Designing an Antibody Against an HxlR-Type Protein

The target is an HxlR-type helix-turn-helix domain protein from Lentilactobacillus senioris. The site spans helices, strands and loops, and the binder is an antibody Fv.

Target sequence: MAVHDVNFSTYVGLEIIADKWNALILTQLTSEFIPFMELRTAIRGISTFNFLLKLEQLEELNLVASNTDYEYRLTANGQQIQRILAHIETLGRQALNHLATEVN

Starting design: VH: EVQLVESGGGLVQPGGSLRLSCAASGFTVSKHAIHWVRQAPGKGLEWVASINLVIQFPSYADSVKGRFTISADTSKNTAYLQMNSLRAEDTAVYYCARLYETPSVEVPESEKKDYWGQGTLVTVSS VL: DIQMTQSPSSLSASVGDRVTITCRASQSIGNSLAWYQQKPGKAPKLLIYSATSLQSGVPSRFSGSRSGTDFTLTISSLQPEDFATYYCQQDRRHLHIPTFGQGTKVEIK

Here is the predicted structure of the unmutated complex.
Amino acid sequence: MAVHDVNFSTYVGLEIIADKWNALILTQLTSEFIPFMELRTAIRGISTFNFLLKLEQLEELNLVASNTDYEYRLTANGQQIQRILAHIETLGRQALNHLATEVN
Amino acid sequence: EVQLVESGGGLVQPGGSLRLSCAASGFTVSKHAIHWVRQAPGKGLEWVASINLVIQFPSYADSVKGRFTISADTSKNTAYLQMNSLRAEDTAVYYCARLYETPSVEVPESEKKDYWGQGTLVTVSS
Amino acid sequence: DIQMTQSPSSLSASVGDRVTITCRASQSIGNSLAWYQQKPGKAPKLLIYSATSLQSGVPSRFSGSRSGTDFTLTISSLQPEDFATYYCQQDRRHLHIPTFGQGTKVEIK
């Protein structure tokens, strides 16, 4: 039996949204610039070094933008991913509620 | 006018210590990354260490990690490089610099500049 | 860490020559690359920022270009004051680790 994989573009999209730190950063940002320390203090459990690497990667993917004052915002693409993450949370919550109802 | 002035260089024996200062004027060190870049006699530029107080992040080249410590005193608008366990290969002119970092959005022309100090010579020799 | 491989290490040229210096990044850095000129006893001087943008006050004979991870500094017509050492530097902003190429010395022929 052959095992089929998702196409490369879909795989990349799944890798972006499945990363816990990407998801946390993208849900915390808005279309308006916020200071690095505001974002940093909202997200715990990651080193500053790795946090900066995540921001760099999200910028390379054109999901996050930065200025020379170390402030960050979502790009248009970043906002689309944020909306996708919100939909995923909603569907996940619905699935959990269904499972809880089936048990009872 | 933006200026960076290094001081504290000199002659020191191997295993010794020295503290370099980078006094800034015309901007606040709390709002920019400050870099130490060295150049051995007749050699190229080598990044040594950086401090960024905006993001509270110091970093070091592997060749100096564990021996050098970068810091800053915002009340004196000065960055420091504490150099311990000095070796002959640490002999160089040490520059401090504020370097332009390419953003992902448009920024004012005034932000598109770098600044270097004049350098301070450190000689590690018996 | 990002390595910057600069070539050639030195070259000899005459006034009026077209000079090309290249720099390759070990991984993608986008346009986050600067070119510097350094004369003996002086601090480096910024020529080109963001790979292709000419710094204010720098003569238009200097230009920068990018193809993927390959970056080029071109001096269209070398002048006597251009005999110097040139460095590329990546400015990958979030790690704040400015990595330099090993330099290219441009000498009079």
């Amino acid at each position: 039996m052959a095992v089929h994989d998702v196409n490369f573009s879909t795989y990349v999209g799944l890798e972006i949204i499945a990363d816990k730190w990407n998801a946390l950063i993208l849900t915390q940002l808005t279309s308006e610039f916020i200071p690095f320390m505001e974002l940093r203090t909202a997200i715990r459990g990651i080193s500053t070094f790795n946090f900066l690497l995540k921001l760099e990667q999200l910028e390379e993917l054109n999901l996050v933008a930065s200025n020379t004052d170390y402030e960050y915002r979502l790009t248009a693409n970043g906002q689309q991913i944020q909306r996708i993450l919100a939909h995923i949370e909603t569907l996940g919550r619905q699935a959990l509620n269904h499972l809880a109802t089936e048990v009872n | 006018e933006v200026q960076l002035v290094e001081s504290g260089g000199g002659l020191v024996q191997p295993g010794g210590s020295l503290r370099l200062s980078c006094a800034a004027s015309g901007f606040t060190v709390s709002k920019h990354a400050i870099h130490w870049v060295r150049q051995a006699p007749g050699k190229g530029l080598e990044w040594v260490a950086s401090i960024n107080l905006v993001i509270q992040f110091p970093s070091y080249a592997d060749s100096v990690k564990g021996r050098f410590t970068i810091s800053a005193d915002t009340s004196k608008n000065t960055a420091y490089l504490q150099m311990n366990s000095l070796r002959a290969e640490d002999t160089a002119v040490y520059y401090c610099a504020r370097l332009y970092e390419t953003p992902s959005v448009e920024v004012p022309e005034s932000e598109k500049k770098d600044y270097w100090g004049q350098g301070t010579l450190v000689t590690v020799s018996s | 860490d990002i390595q910057m491989t600069q070539s050639p290490s030195s070259l000899s040229a005459s006034v009026g020559d077209r000079v090309t210096i290249t720099c390759r990044a070990s991984q993608s850095i986008g346009n986050s690359l600067a070119w510097y000129q350094q004369k003996p006893g002086k601090a480096p001087k910024l020529l080109i920022y963001s790979a292709t943008s000419l710094q204010s006050g720098v003569p238009s004979r200097f230009s920068g270009s990018r193809s993927g991870t390959d970056f080029t500094l071109t001096i269209s017509s070398l002048q006597p004051e251009d005999f110097a050492t040139y460095y590329c530097q990546q400015d990958r902003r979030h790690l704040h680790i400015p990595t330099f190429g090993q330099g290219t010395k441009v000498e009079i022929k």

Binder residues are marked HC for heavy chain or LC for light chain, and unmarked residues belong to the target. Numbering runs sequentially along each chain. The structures and binding changes are all computed predictions, not measurements.

The site's helices present hydrophobic F36, M37, F49, L52 and L53 alongside acidic E56 and E59, while the stretch from V64 to R73 offers polar groups and the rings of Y70 and Y72. The starting antibody reaches them through CDR-H2, CDR-H3 and CDR-L3. Each step is made on the baseline, the best design so far, and is carried forward only if it improves on it.

How would you describe the impact of LC R93Q on binding? Negative, according to the prediction. The arginine forms a salt bridge with E59 and a hydrogen bond to S66. Glutamine keeps the bond to S66 and adds one to the backbone of N67, but it is neutral, and the new bond apparently does not make up for the lost charge pair.

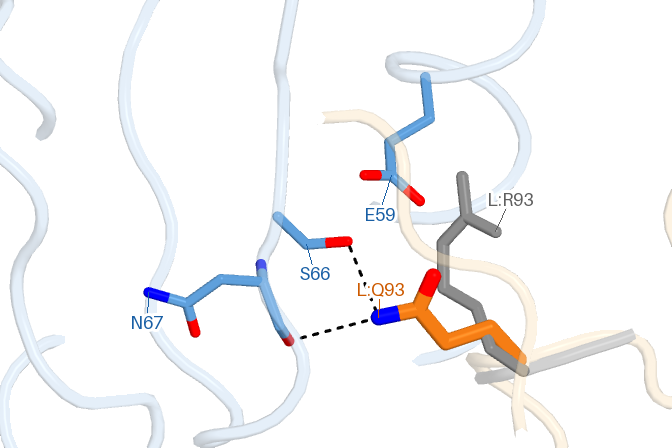
LC R93Q near E59, S66 and N67, with the old side chain gray, the new one orange and target residues blue. Dashes in these pictures mark polar contacts in a single prediction; the text goes by what most predictions agree on, which may be fewer bonds.

How would HC S104A change the interaction with the target? It is predicted to weaken it. This CDR-H3 serine hydrogen-bonds to E59 and the backbone of S66 and rests against A65. Alanine only grazes E59 and S66, and its neighbors slip too, HC P103 from N67 and HC V105 from F33. The hydroxyl probably helps seat this part of the loop.

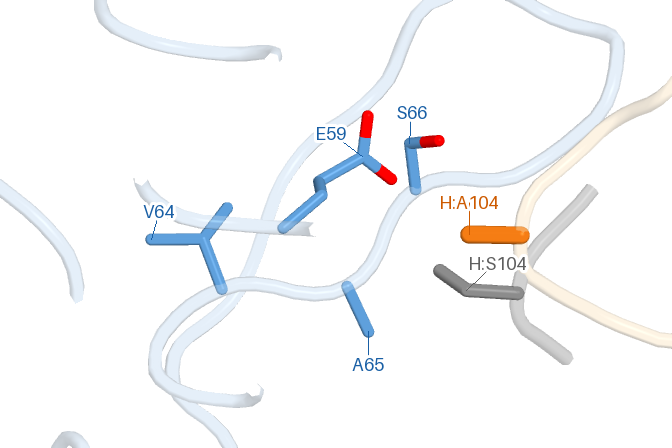
HC S104A with target E59, A65 and S66.

What would you expect HC I55V/Q56E/P103T to do to the strength of binding? Weaken it, in the model. The valine keeps the isoleucine's contacts with F36, L52 and Y70, and the threonine keeps the proline's with N67 and T68. However, HC 56 leaves M37, LC R93 loses its salt bridge to E59, and LC L95 comes off L53. These losses may be the cost, though no single substitution can be blamed.

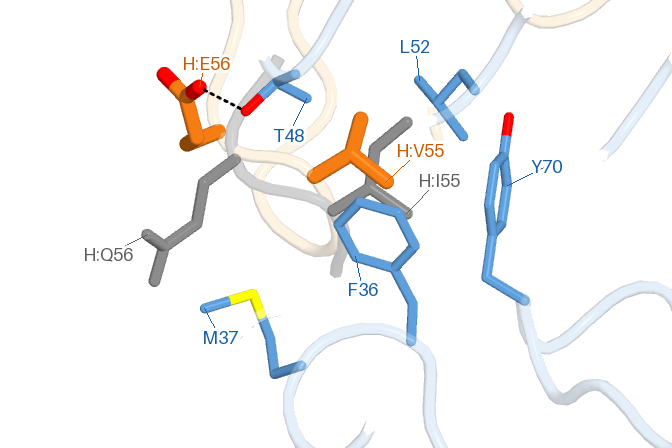
HC I55V/Q56E with target F36, M37, T48, L52 and Y70.

What is the impact of HC I55V/F57T together with LC H94Y? The predicted effect is negative. The ring of HC F57 lies against T48, F49 and L52, a surface that threonine hardly reaches, and HC 55 loses Y70. At LC 94, tyrosine keeps L52 and the hydrogen bond to Y72 and meets Y70, but gives up the histidine's contacts with E56 and E59. LC R93 loses its salt bridge as well, so both hydrophobic and polar losses could contribute.

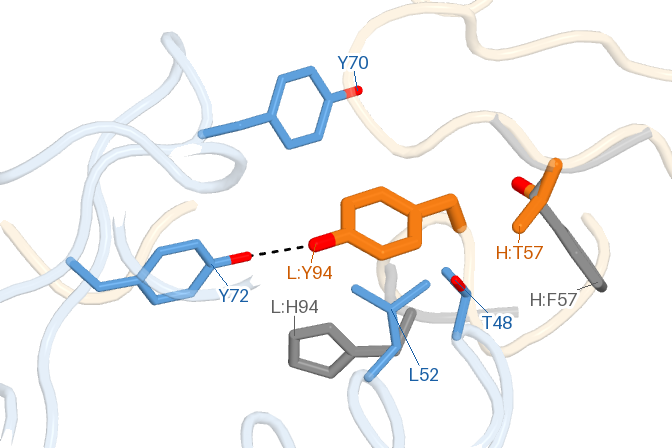
LC H94Y and HC F57T near T48, L52, Y70 and Y72, with the old binder laid onto the new pose.

How would HC A33P/P103T with LC P98V change the interaction? It is predicted to strengthen it, and all three substitutions enter the baseline. HC 33 only brushes Y70 before and after, LC 98 has no lasting target contact, and HC 103 lets go of N67 and T68. The hydrogen bonds from HC N52 to Y70 and HC S104 to E59 disappear, and HC Q56 loosens from M37. The contacts do not explain the gain, although adding and removing prolines could alter loop shape.

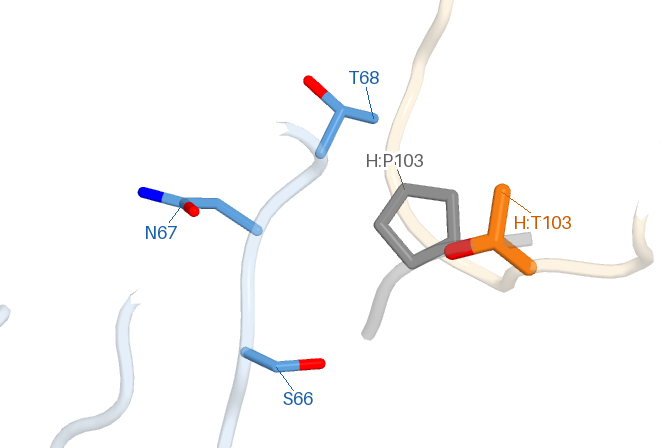
HC P103T with target S66, N67 and T68.

What, if anything, would HC Q56E alone do to binding? Probably nothing: the prediction is about the same, and the baseline keeps glutamine. Glutamate settles against M37, which glutamine only skims here, but its charge finds no salt-bridge partner.

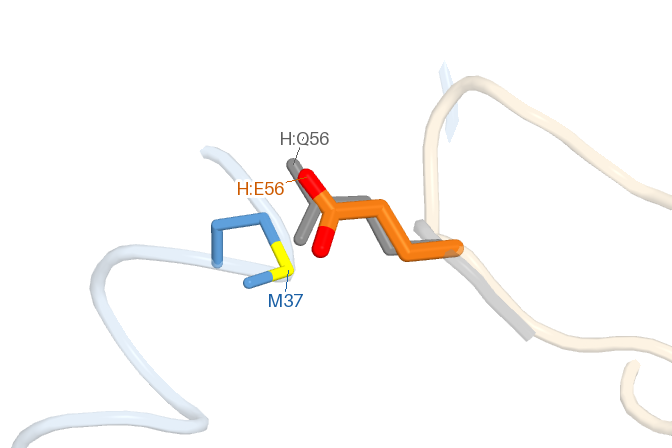
HC Q56E with target M37.

How would you judge the impact of HC P33R/N52V/V105T? Negative, as modelled. HC 33 still only brushes Y70, and HC 52 still leans on it. The threonine engages F33 and hydrogen-bonds to the backbone of S66, where valine makes only glancing contact with S66 and N67, and neighboring CDR-H3 contacts return. Meanwhile LC R93 loses its bond to S66, and LC H94 loses its bond to E59 and its packing against Y72. Gains in one loop may be outweighed by losses in another.

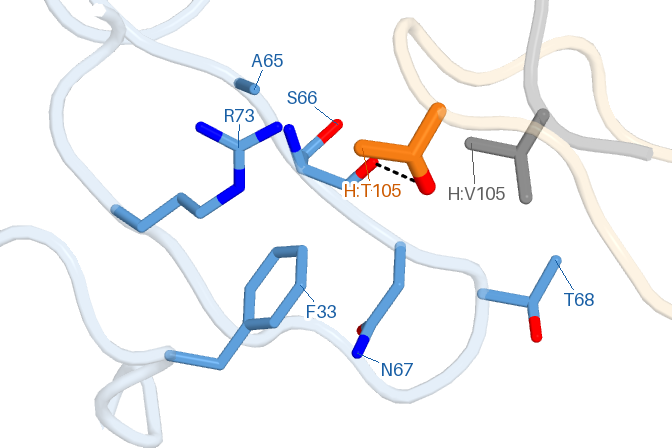
HC V105T with target F33, S66 and N67.

How would HC F57Y with LC R92K/R93K alter the interaction? It is expected to weaken it. The lysines preserve the arginines' salt bridges, LC 92 to E56 and LC 93 to E59, and some contacts are gained elsewhere. Tyrosine keeps T48 and L52 but loses F49. Its hydroxyl may suit that hydrophobic surface poorly, or lysine may be an imperfect stand-in for arginine; this step cannot separate the two.

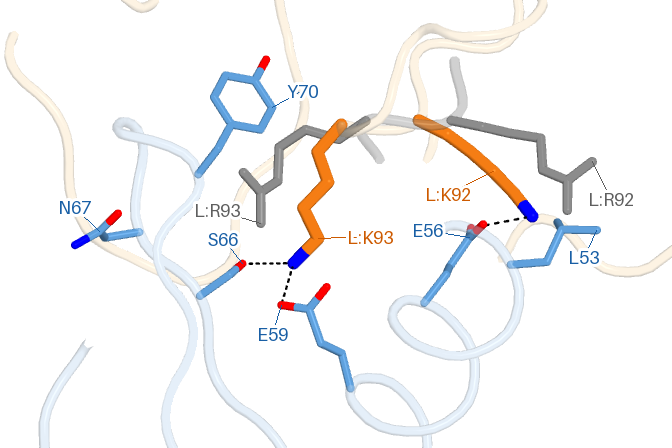
LC R92K/R93K with target E56, E59 and S66.

What would you expect HC I55G to do to binding strength? Weaken it greatly, the prediction says. Isoleucine nestles among F36, L52 and Y70, and with glycine the antibody can no longer be placed reliably on the target. Removing the side chain probably takes away a hydrophobic anchor and may also loosen CDR-H2.

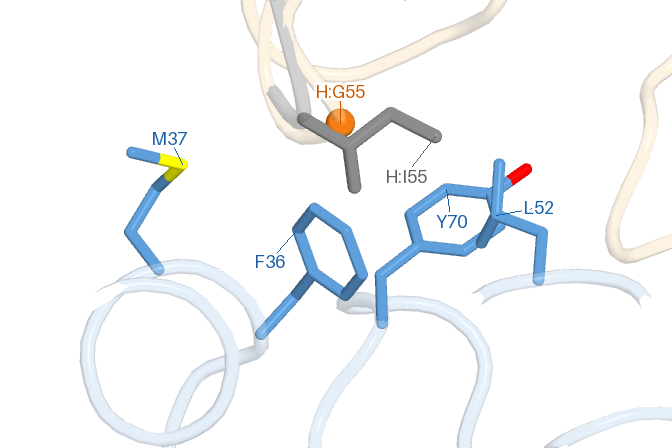
HC I55G with target F36, M37, L52 and Y70.

What impact would HC I55E with LC L95F/I97V have? A strongly negative one is predicted. In the baseline, HC I55 meets F36, L52 and Y70, LC L95 covers F49, L52 and L53, and LC I97 just reaches F49. The variant has no dependable bound structure from which to read contacts. A charge in the hydrophobic surroundings of HC 55 is a plausible cause, but the light-chain substitutions may share the blame.

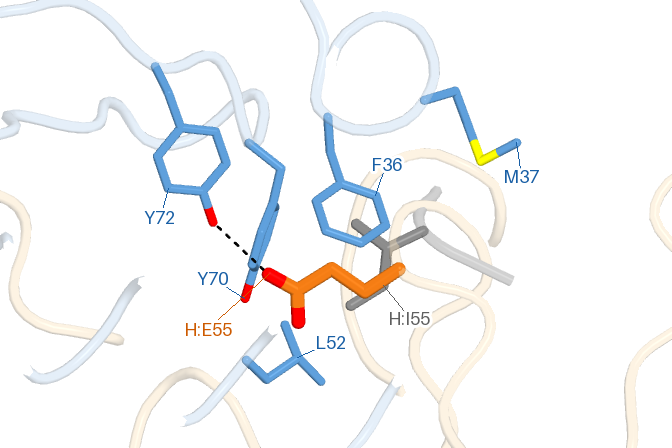
HC I55E with target F36, M37, L52 and Y70.

How would HC P58T change the interaction with the target? It would strengthen it, as computed, and it joins the baseline. Neither proline nor threonine makes sustained contact with the target, but nearby HC Q56 regains its packing against M37. Releasing the proline's backbone constraint may let CDR-H2 settle better.

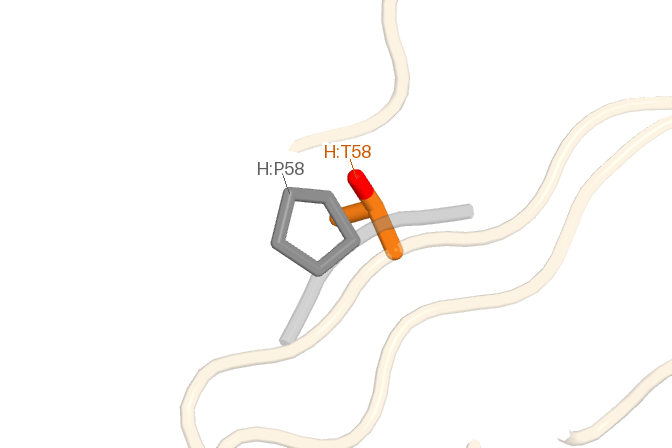
HC P58T, with no target residue close enough to be drawn.

What, if anything, would you expect from LC D91L? Stronger binding is predicted, and the leucine is carried forward. Neither side chain holds a target contact. Across in the heavy chain, HC E101 gains packing against Y70, HC T103 meets T68, and HC S104 bonds to E59 again, while HC N52 and HC V54 withdraw from Y70. The benefit seems indirect, perhaps through how the loops sit together.

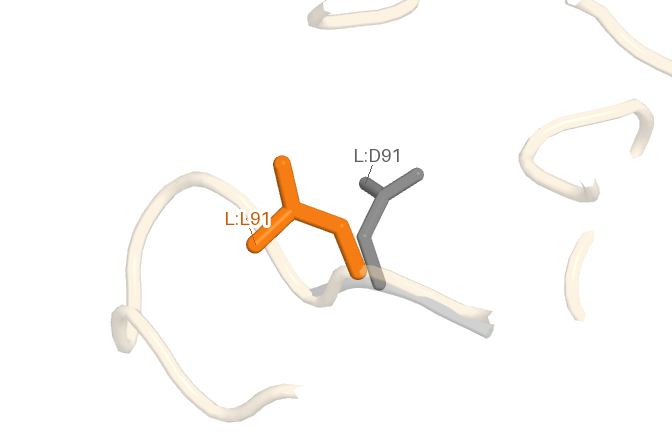
LC D91L, with no target residue near enough to show.

How would you describe the effect of LC L95G? Strongly negative, in the prediction. Leucine lies across F49, L52 and L53, and glycine holds none of them. The CDR-H3 contacts gained in the previous step vanish, although HC N52 and HC V54 return to Y70. This leucine looks like another hydrophobic anchor.

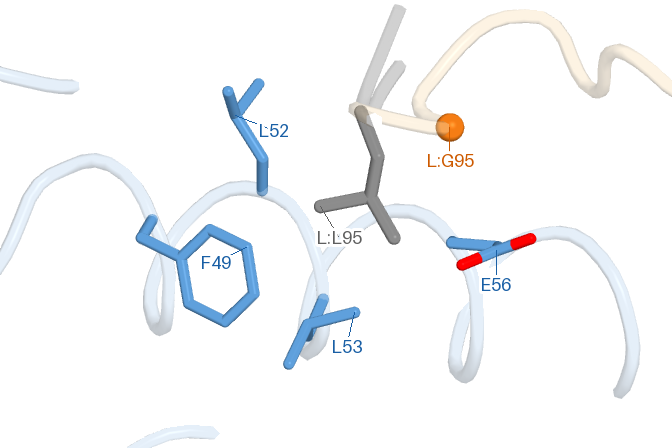
LC L95G with target F49, L52, L53 and E56.

How would HC I55V on its own change the interaction? It likely wouldn't: predicted binding is about the same, so isoleucine stays. Valine still reaches F36, L52 and Y70, though LC H94 loses its packing against L52 and LC H96 against Y70. A branched hydrophobic side chain one carbon smaller seems sufficient here.

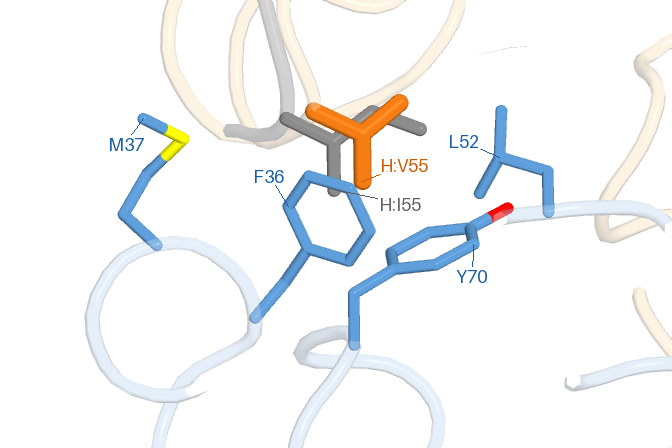
HC I55V with target F36, M37, L52 and Y70.

What would HC H32K/I55V/Q56E do to the strength of binding? Probably nothing, going by the prediction, and the baseline stands. Lysine forms a salt bridge with D69 where histidine has no regular partner, while HC 55 and HC 56 keep their contacts. The new charge pair brings no evident benefit in this combination, perhaps because it barely repays the cost of shedding water.

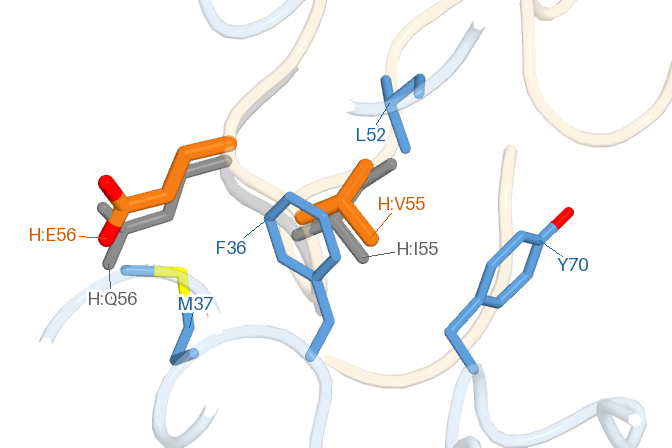
HC I55V/Q56E with target F36, M37, L52 and Y70.

The best design overall carries HC A33P/P58T/P103T and LC D91L/P98V. It is predicted to bind far better than the starting antibody, with a confidently modelled interface.

Final design: VH: EVQLVESGGGLVQPGGSLRLSCAASGFTVSKHPIHWVRQAPGKGLEWVASINLVIQFTSYADSVKGRFTISADTSKNTAYLQMNSLRAEDTAVYYCARLYETTSVEVPESEKKDYWGQGTLVTVSS VL: DIQMTQSPSSLSASVGDRVTITCRASQSIGNSLAWYQQKPGKAPKLLIYSATSLQSGVPSRFSGSRSGTDFTLTISSLQPEDFATYYCQQLRRHLHIVTFGQGTKVEIK

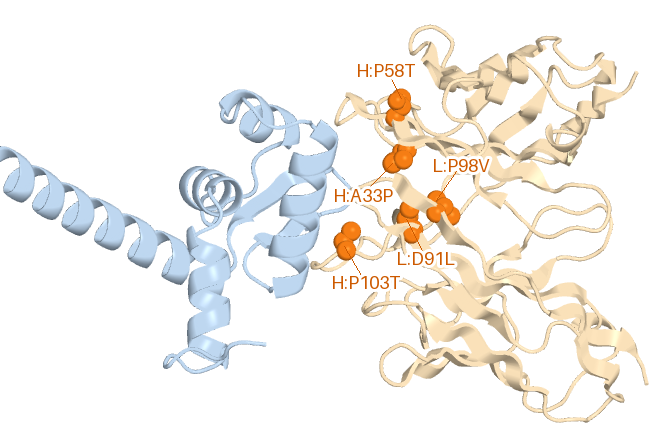
The whole final complex, with the target pale blue, the binder pale orange and the side chains that differ from the start as orange spheres.

So what does this target want from a binder? The predictions favor hydrophobic side chains around L52: isoleucine or valine at HC 55 against F36 and Y70, leucine at LC 95 against F49 and L53, and, less certainly, phenylalanine at HC 57. Beside them they favor polar partners, with serine at HC 104 for E59 and S66, and probably histidine at LC 94 for E59 and Y72. LC R92 pairs with E56, and HC E101 and LC H96 hydrogen-bond to Y70. Arginine is preferred to glutamine at LC 93, although in the final complex it engages S66, N67 and Y70 without the E59 salt bridge.

The predictions argue against glycine at either hydrophobic anchor, against removing the HC 104 hydroxyl, and probably against a charge at HC 55. Extra contacts alone are no guarantee of improvement. The predicted gains come from keeping the anchors and changing loop positions that mostly lie off the interface, most clearly with threonine at HC 58 and leucine at LC 91.